Client: The target is a DUF5405 family protein from Serratia, possibly just one domain of it, and my binder is a nanobody.

Target sequence: MSYFARTAQGVACYRVDGRYLVTVKEKTYTLHEIRQAEMENVVVIALYSDPLELVSDLINHSLRRKKVNDIAGLIEETQRLANLCRSFIDGGKRAD

Starting nanobody: QVQLQESGGGLVQAGGSLRLSCAGSGRTDDIYVVAWFRQAPGKEREFVSSIYWFENTTVYRDSVKGRFTIARDNAANAVYLQMNSLKPEDTAVYYCAARDLFTNDKYWGQGTQVTVSS

The predicted pose of the binder on its target:
């Protein structure tokens, strides 16, 4: 691990859908939006104590950005995003 | 409240190599990406390479890919840029930059001169 990865050691970090970064520090979950590729500019959207609230907001944020406008699309995208979030939901409940 | 110090610049002949160092001090616990930028006289600052401590991801501008390598050194608390097969067009002041994960604060070093003679 590097000097900069010391933050990663104390903070679990998960990329979701190429557009979101989820970080877990102690019992706080932070949702970030990723803006740039070369030197990424991540912007905090919100902080949560309940990770399922983060997942709900992530899904809603993504649905709004993609302008999903029918029920079939909503179901499909919601399931896809929820499955992508399983890594930090399940990982947070196992030994980290 | 992060301080970055570049070192390792200098004068080198074309085809030669240099290794730049970016040492971090201060509140560095939340730094998640370090990048190198460069600026030649009369030009805008341009991206060279970056490294993320997640997933060990590295990014390079096309013109340096295969010649430059960015790496972390945990023991030395530093990020390095190994520059091989140097060309006169690589001549520039090289800057280290870092970004804080939570505050989104961006920090710059003061720069180190790299001069490649033909």
């Amino acid at each position: 691990m590097s000097y900069f990865a010391r933050t990663a050691q104390g903070v679990a970090c998960y990329r979701v859908d190429g557009r979101y970064l989820v970080t877990v520090k102690e019992k706080t979950y932070t949702l970030h939006e990723i803006r740039q590729a070369e030197m990424e500019n991540v912007v905090v959207i919100a902080l949560y104590s309940d990770p399922l609230e983060l997942v709900s907001d992530l899904i809603n944020h993504s649905l709004r950005r993609k302008k999903v406008n029918d029920i079939a699309g909503l179901i499909e995208e919601t399931q896809r995003l929820a499955n992508l979030c399983r890594s930090f939901i399940d990982g947070g409940k196992r030994a980290d | 409240q992060v301080q970055l110090q570049e070192s390792g610049g200098g004068l080198v002949q074309a085809g030669g190599s240099l290794r730049l160092s970016c040492a971090g001090s201060g509140r560095t616990d939340d730094i998640y990406v370090v990048a190198w930028f460069r600026q030649a006289p009369g030009k805008e600052r341009e991206f060279v390479s970056s490294i993320y401590w997640f997933e060990n991801t590295t990014v390079y501008r096309d013109s340096v890919k295969g010649r430059f390598t960015i790496a972390r050194d945990n023991a030395a608390n530093a990020v390095y840029l190994q520059m091989n097969s140097l060309k006169p067009e690589d001549t520039a002041v090289y800057y280290c930059a870092a970004r804080d994960l939570f505050t989104n604060d961006k920090y710059w070093g003061q720069g180190t001169q790299v001069t490649v003679s033909s």

Where is the site?

Consultant: It covers a face of the target's strands, including L21, T23, H32 and V42, plus a short helical stretch and the loop carrying E38 and M39. Numbering is sequential along each chain, with no antibody scheme. Every structure and outcome here is a prediction, with no measured affinity behind it.

Client: The first step makes W53->Q in CDR2 and K106->W in CDR3. Is that an improvement?

Consultant: No, it's a predicted step backward. W53 lies against target F4, A5 and A8, and K106 against target M39, but the variant has no reliable placement. Losing a broad nonpolar ring or adding bulk by M39 could each be responsible.

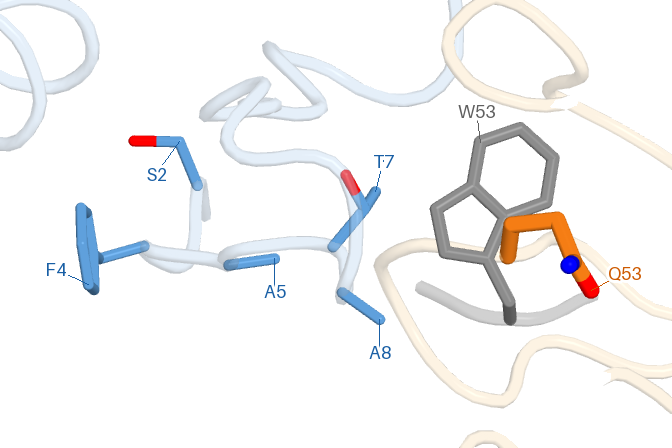
Mutation W53->Q near target F4, A5 and A8, with the old side chain gray, the new one orange and target residues blue. Throughout, dashed lines are the polar contacts of just the one model drawn; the text goes by what most predictions agree on, which may be fewer bonds.

Client: Would the nanobody bind better or worse after E55->D in CDR2 and R99->H in CDR3?

Consultant: Neither, it should be similar. The shorter D55 keeps the salt bridge to target R15. H99 trades arginine's hydrogen bonds with target E40 and N41 for contact with V42. The binder shifts, and new CDR1 hydrogen bonds to target S2 and A5 may compensate. The starting design remains the current lead.

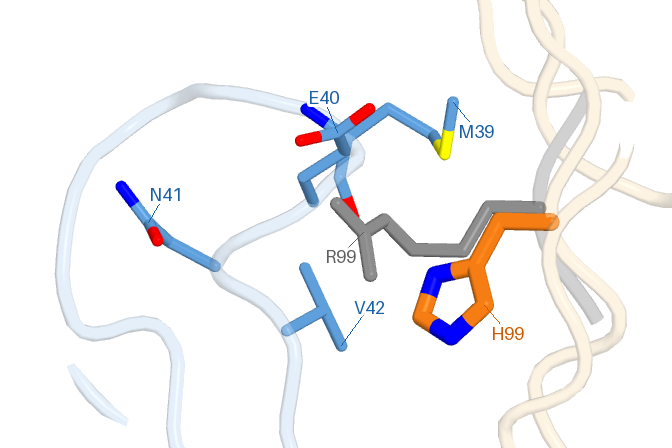
Mutation R99->H beside target E40, N41 and V42.

Client: What consequence do V33->I in CDR1 and K106->D have?

Consultant: Predicted binding becomes weaker. Both original residues touch target M39, and the variant finds no convincing fit. Isoleucine may crowd that spot, or aspartate may suit the acidic surroundings poorly; the pair can't be separated.

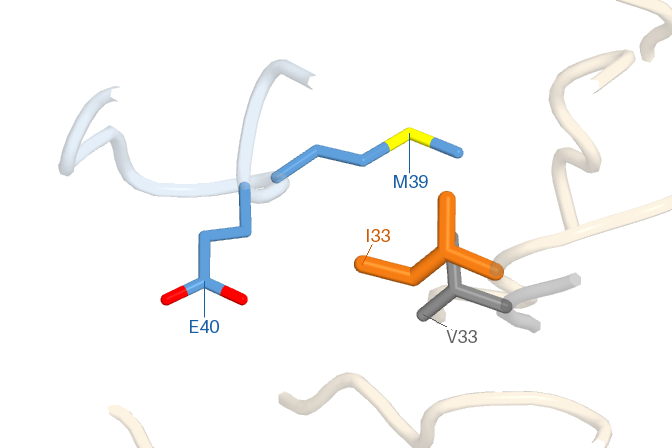
Mutation V33->I beside target M39 and E40.

Client: Explain what F54->R in CDR2 does.

Consultant: It impairs modelled binding. F54 rests on target C13 and L21, whereas with arginine the complex is uncertain. That nonpolar patch probably accepts a ring more readily than a charge.

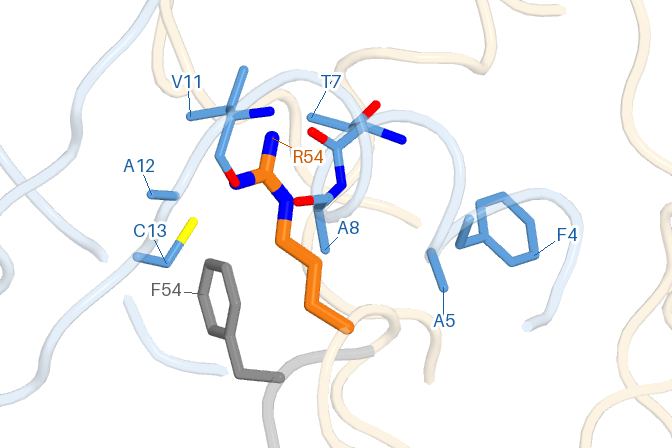
Mutation F54->R, overlaid on the earlier design's pose, near target A8, V11 and C13.

Client: Is D30->Y in CDR1 with F102->Y in CDR3 an improvement over the current lead?

Consultant: Yes, a predicted improvement, and both are carried forward. Y30 replaces a salt bridge to target K25 with a hydrogen bond, while its ring meets K25 and V11. F102 touched target K25 and H32; Y102 lies against T30 and H32 and hydrogen-bonds to T23. Tyrosine seems suited to this mixed polar and nonpolar surface, though neither mutation earns the credit alone.

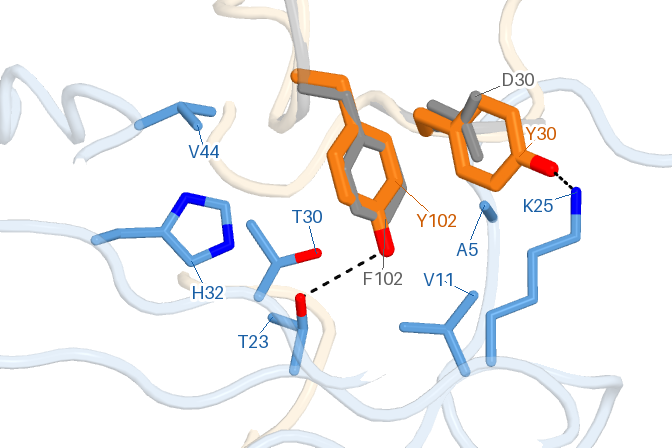
Mutations D30->Y and F102->Y near target V11, T23, K25, T30 and H32.

Client: Would it bind better or worse after R99->N?

Consultant: Much worse, the prediction says. R99 hydrogen-bonds to target N41 and the E40 backbone, and the variant has no dependable binding position. Asparagine may be unable to replace those bonds in this particular setting.

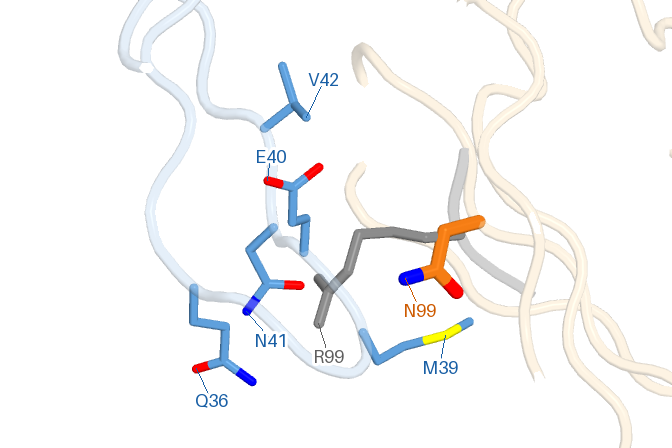
Mutation R99->N near target M39, E40 and N41.

Client: What consequence does Y52->V in CDR2 have?

Consultant: Computed binding becomes stronger, so V52 joins the current lead. It gives up tyrosine's hydrogen bond to the target E40 backbone but still touches E40, which binder Y32 now also leans against. The smaller side chain may let that target segment settle more comfortably.

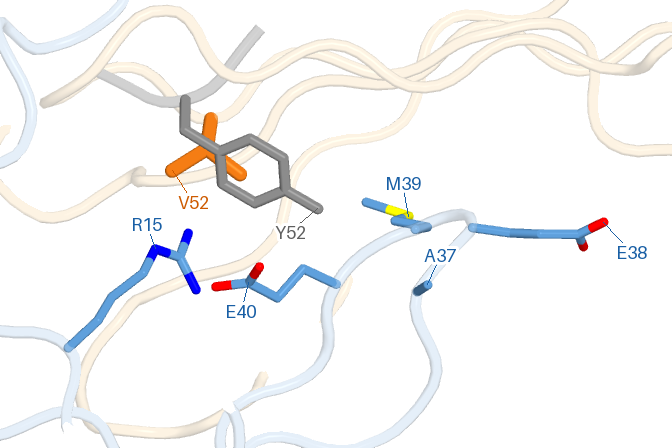
Mutation Y52->V near target E38, M39 and E40.

Client: Explain what S50->W in CDR2 does.

Consultant: It impairs predicted binding. Serine's hydrogen bond to the target E38 backbone gives way to a ring against M39 and E40. The binder moves, gaining contact with target Q9, but its E55 loosens against target R15 and its K106 leaves M39. Tryptophan is probably too bulky here.

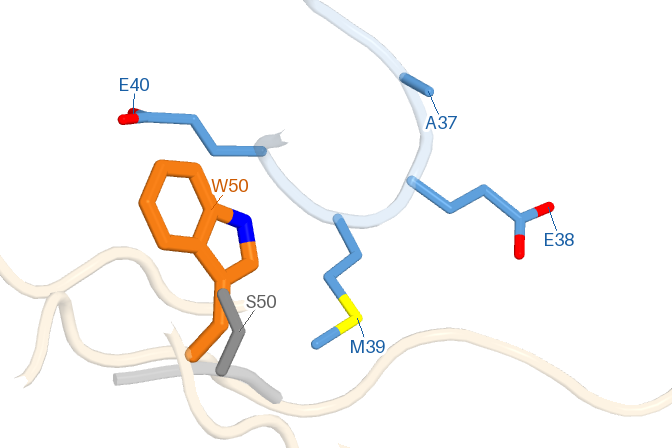
Mutation S50->W near target E38, M39 and E40.

Client: Is R99->G an improvement over the current lead?

Consultant: No, it's predicted to be on par, and isn't kept. R99 by now only rests against target N41, and glycine just grazes M39. Binder Y32 exchanges its hydrogen bonds to the target backbone for one to the E40 side chain, and picks up L21 and N41. Arginine looks dispensable in this background.

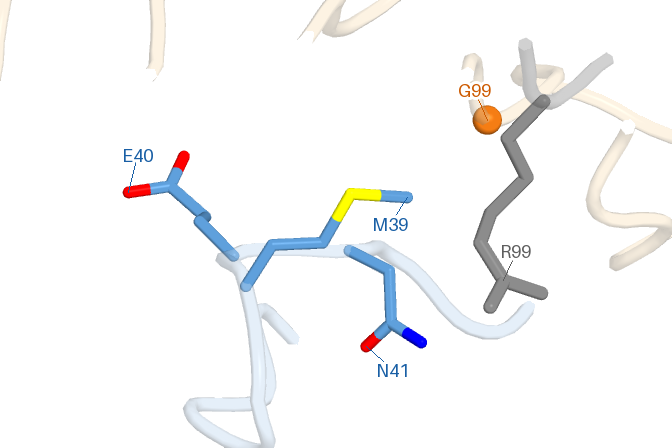
Mutation R99->G near target M39, E40 and N41.

Client: Would it bind better or worse after V59->T in CDR2?

Consultant: Neither, it should be similar, so V59 stays. Valine only brushes target E38, and the similarly sized threonine makes no lasting contact. Binder K106 loses target M39, at little apparent cost.

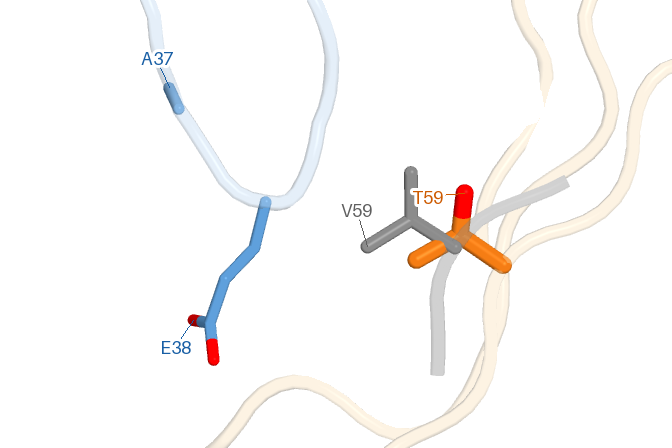
Mutation V59->T near target A37 and E38.

Client: What consequence does R99->N have in the current lead?

Consultant: Predicted binding becomes stronger, and N99 is kept. In place of arginine's contact with target N41, it hydrogen-bonds to the E40 backbone. The binder shifts, and its Y32 drops its bonds to the target backbone to engage the E40 side chain and N41. Only Y52->V separates this from the earlier, much poorer attempt. Y52 also bonded to the E40 backbone, so its removal plausibly permits an arrangement that suits asparagine.

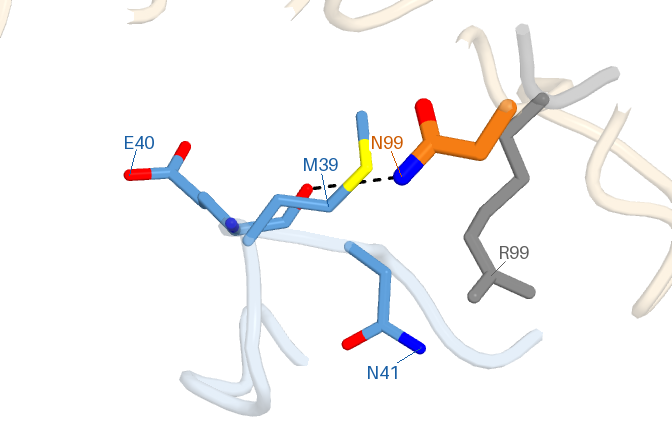
Mutation R99->N near target M39, E40 and N41.

Client: Explain what D100->S in CDR3 does.

Consultant: It severely impairs modelled binding. Either residue hardly reaches target V42, so direct contacts don't explain this. Binder Y30 loses target V11 and binder V33 loses E40, suggesting that aspartate may help hold the loops in shape.

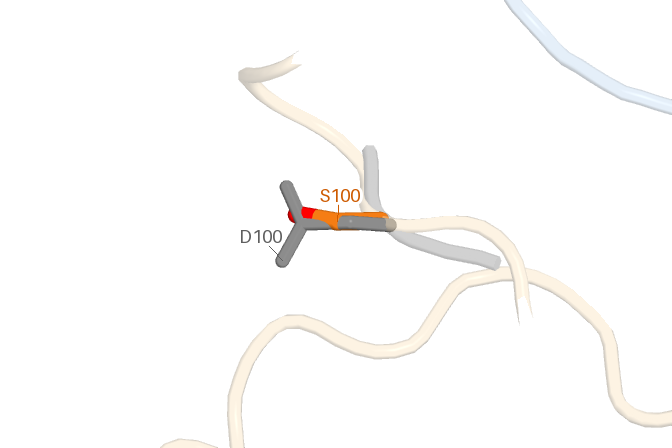
Mutation D100->S, with no target residue close enough to be drawn.

Client: Is Y30->D with A97->M in CDR3 an improvement over the current lead?

Consultant: No, it's a large predicted step backward. D30 regains the salt bridge to target K25 but loses the ring's contact with V11. M97 presses on target M39, which alanine only skimmed, while binder A35 loses M39 and binder E55 comes near the like-charged target E40. The lost ring, crowding, or both could be to blame.

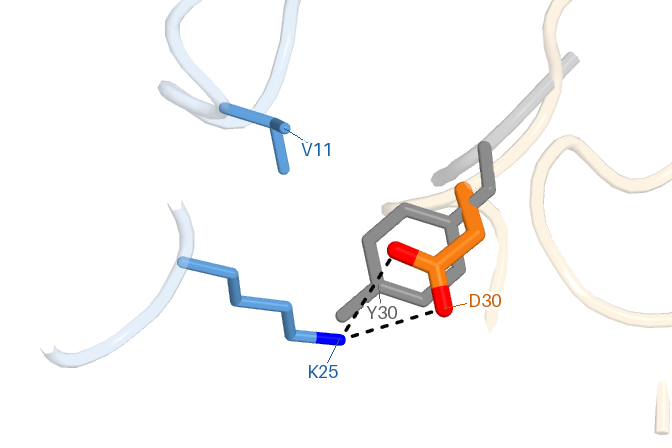
Mutation Y30->D beside target V11 and K25.

Client: Would it bind better or worse after L101->Y in CDR3?

Consultant: Far worse, apparently, in the model. L101 sits on target T23, and its backbone hydrogen-bonds to H32. Tyrosine extends to target C13 and L21 but loses that bond, and binder Y30 no longer lies against target V11 and K25. The larger ring seems to disturb its neighbours.

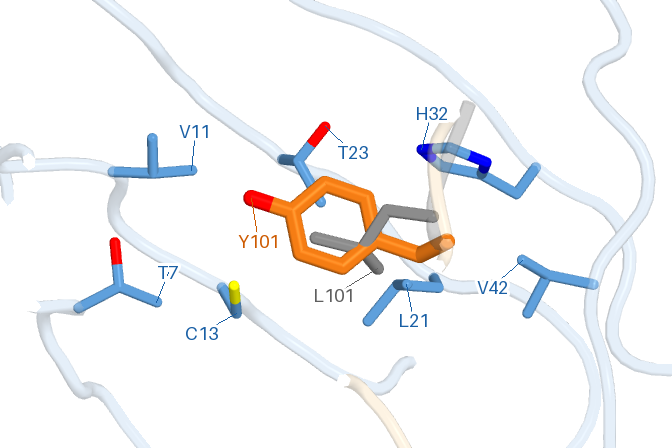
Mutation L101->Y near target C13, L21, T23 and H32.

Client: What consequence does Y32->L in CDR1 have?

Consultant: Predicted binding becomes much weaker. Y32 nestles among target L21, E40, N41 and V42 and hydrogen-bonds to E40. With leucine, no trustworthy complex emerges, so nonpolar character alone seems insufficient.

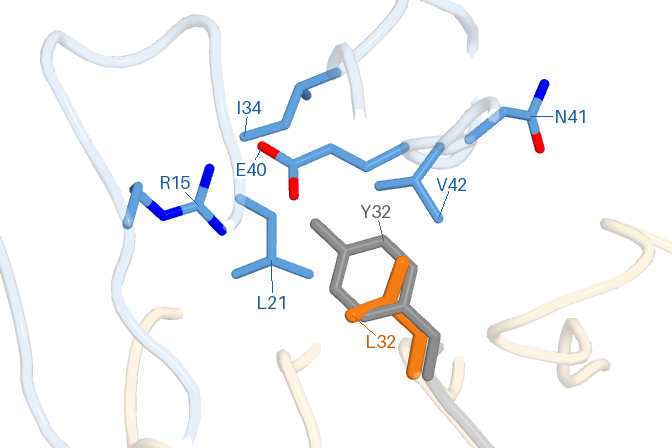
Mutation Y32->L among target L21, E40, N41 and V42.

Client: Explain what Y32->T does.

Consultant: It also sharply impairs predicted binding, again leaving the placement unresolved. Threonine has a hydroxyl but is probably too short to cover target L21 and V42 while reaching E40. Tyrosine offers both surface and reach.

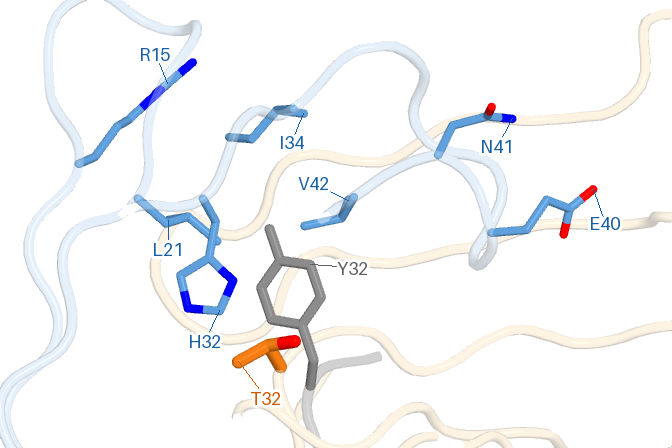
Mutation Y32->T among target L21, E40, N41 and V42.

Client: Is Y102->P an improvement over the current lead?

Consultant: No, it's a major step backward in the prediction. The hydrogen bond to target T23 and the ring's contacts with T30 and H32 vanish, and proline holds on to nothing. Binder L101 also slips from target T23 toward L21, so proline may distort the loop too.

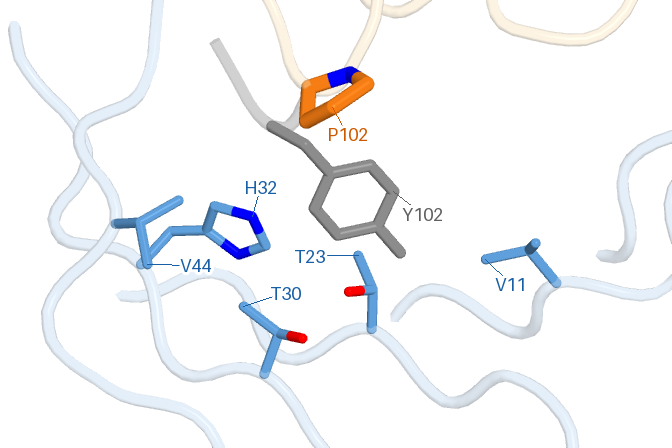
Mutation Y102->P near target T23, T30 and H32.

Client: Would it bind better or worse after N56->G in CDR2?

Consultant: Better, as computed, and G56 is kept. Neither residue consistently touches the target, so there is no direct explanation. Glycine may ease a turn in the loop; elsewhere, binder L101 gains contact with target H32, and binder N104 with target N41.

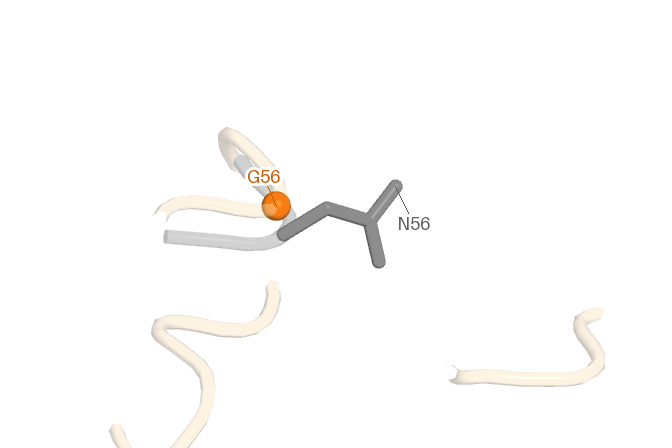
Mutation N56->G, with no target residue close enough to be drawn.

Client: Which design comes out best overall?

Consultant: The one carrying D30->Y, Y52->V, N56->G, R99->N and F102->Y. It is predicted to bind far better than the start, with a confidently modelled interface.

Final nanobody: QVQLQESGGGLVQAGGSLRLSCAGSGRTDYIYVVAWFRQAPGKEREFVSSIVWFEGTTVYRDSVKGRFTIARDNAANAVYLQMNSLKPEDTAVYYCAANDLYTNDKYWGQGTQVTVSS

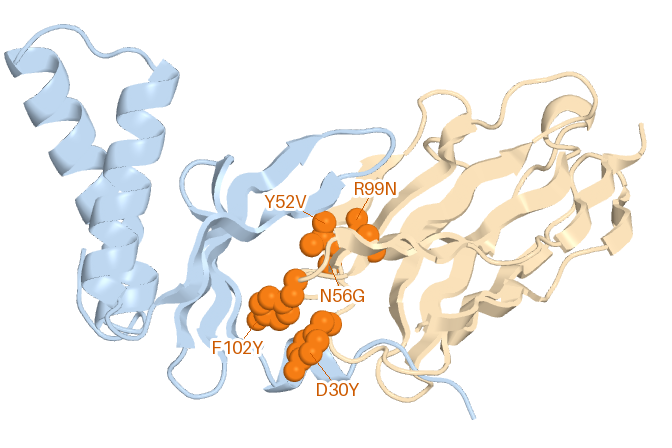
The whole final complex, with the target pale blue, the binder pale orange and side chains that differ from the start as orange spheres.

Client: So what does this target want from a binder?

Consultant: The predictions favor rings across its strands: binder Y32 at target L21 and E40 to V42, Y102 at T23, T30 and H32, and F54 on C13 and L21. Binder Y30 at target V11 and K25 also looks useful, though it never changes alone. The tyrosines combine broad contact with hydrogen bonding, while position 101 prefers the smaller leucine.

Around target E38 to E40, they favor compact side chains: valine at binder 52, serine at 50, and asparagine at 99 once V52 is present. Binder E55 pairs with target R15, and binder R45 and K106 with target E38. Away from direct contact, D100 and G56 are preferred.

The things to avoid are extra bulk around target M39, arginine at binder 54, shrinking Y32, proline at 102, and changing K106 alongside its neighbours at the interface without checking it separately. As position 99 shows, a mutation's predicted value can reverse when another residue changes.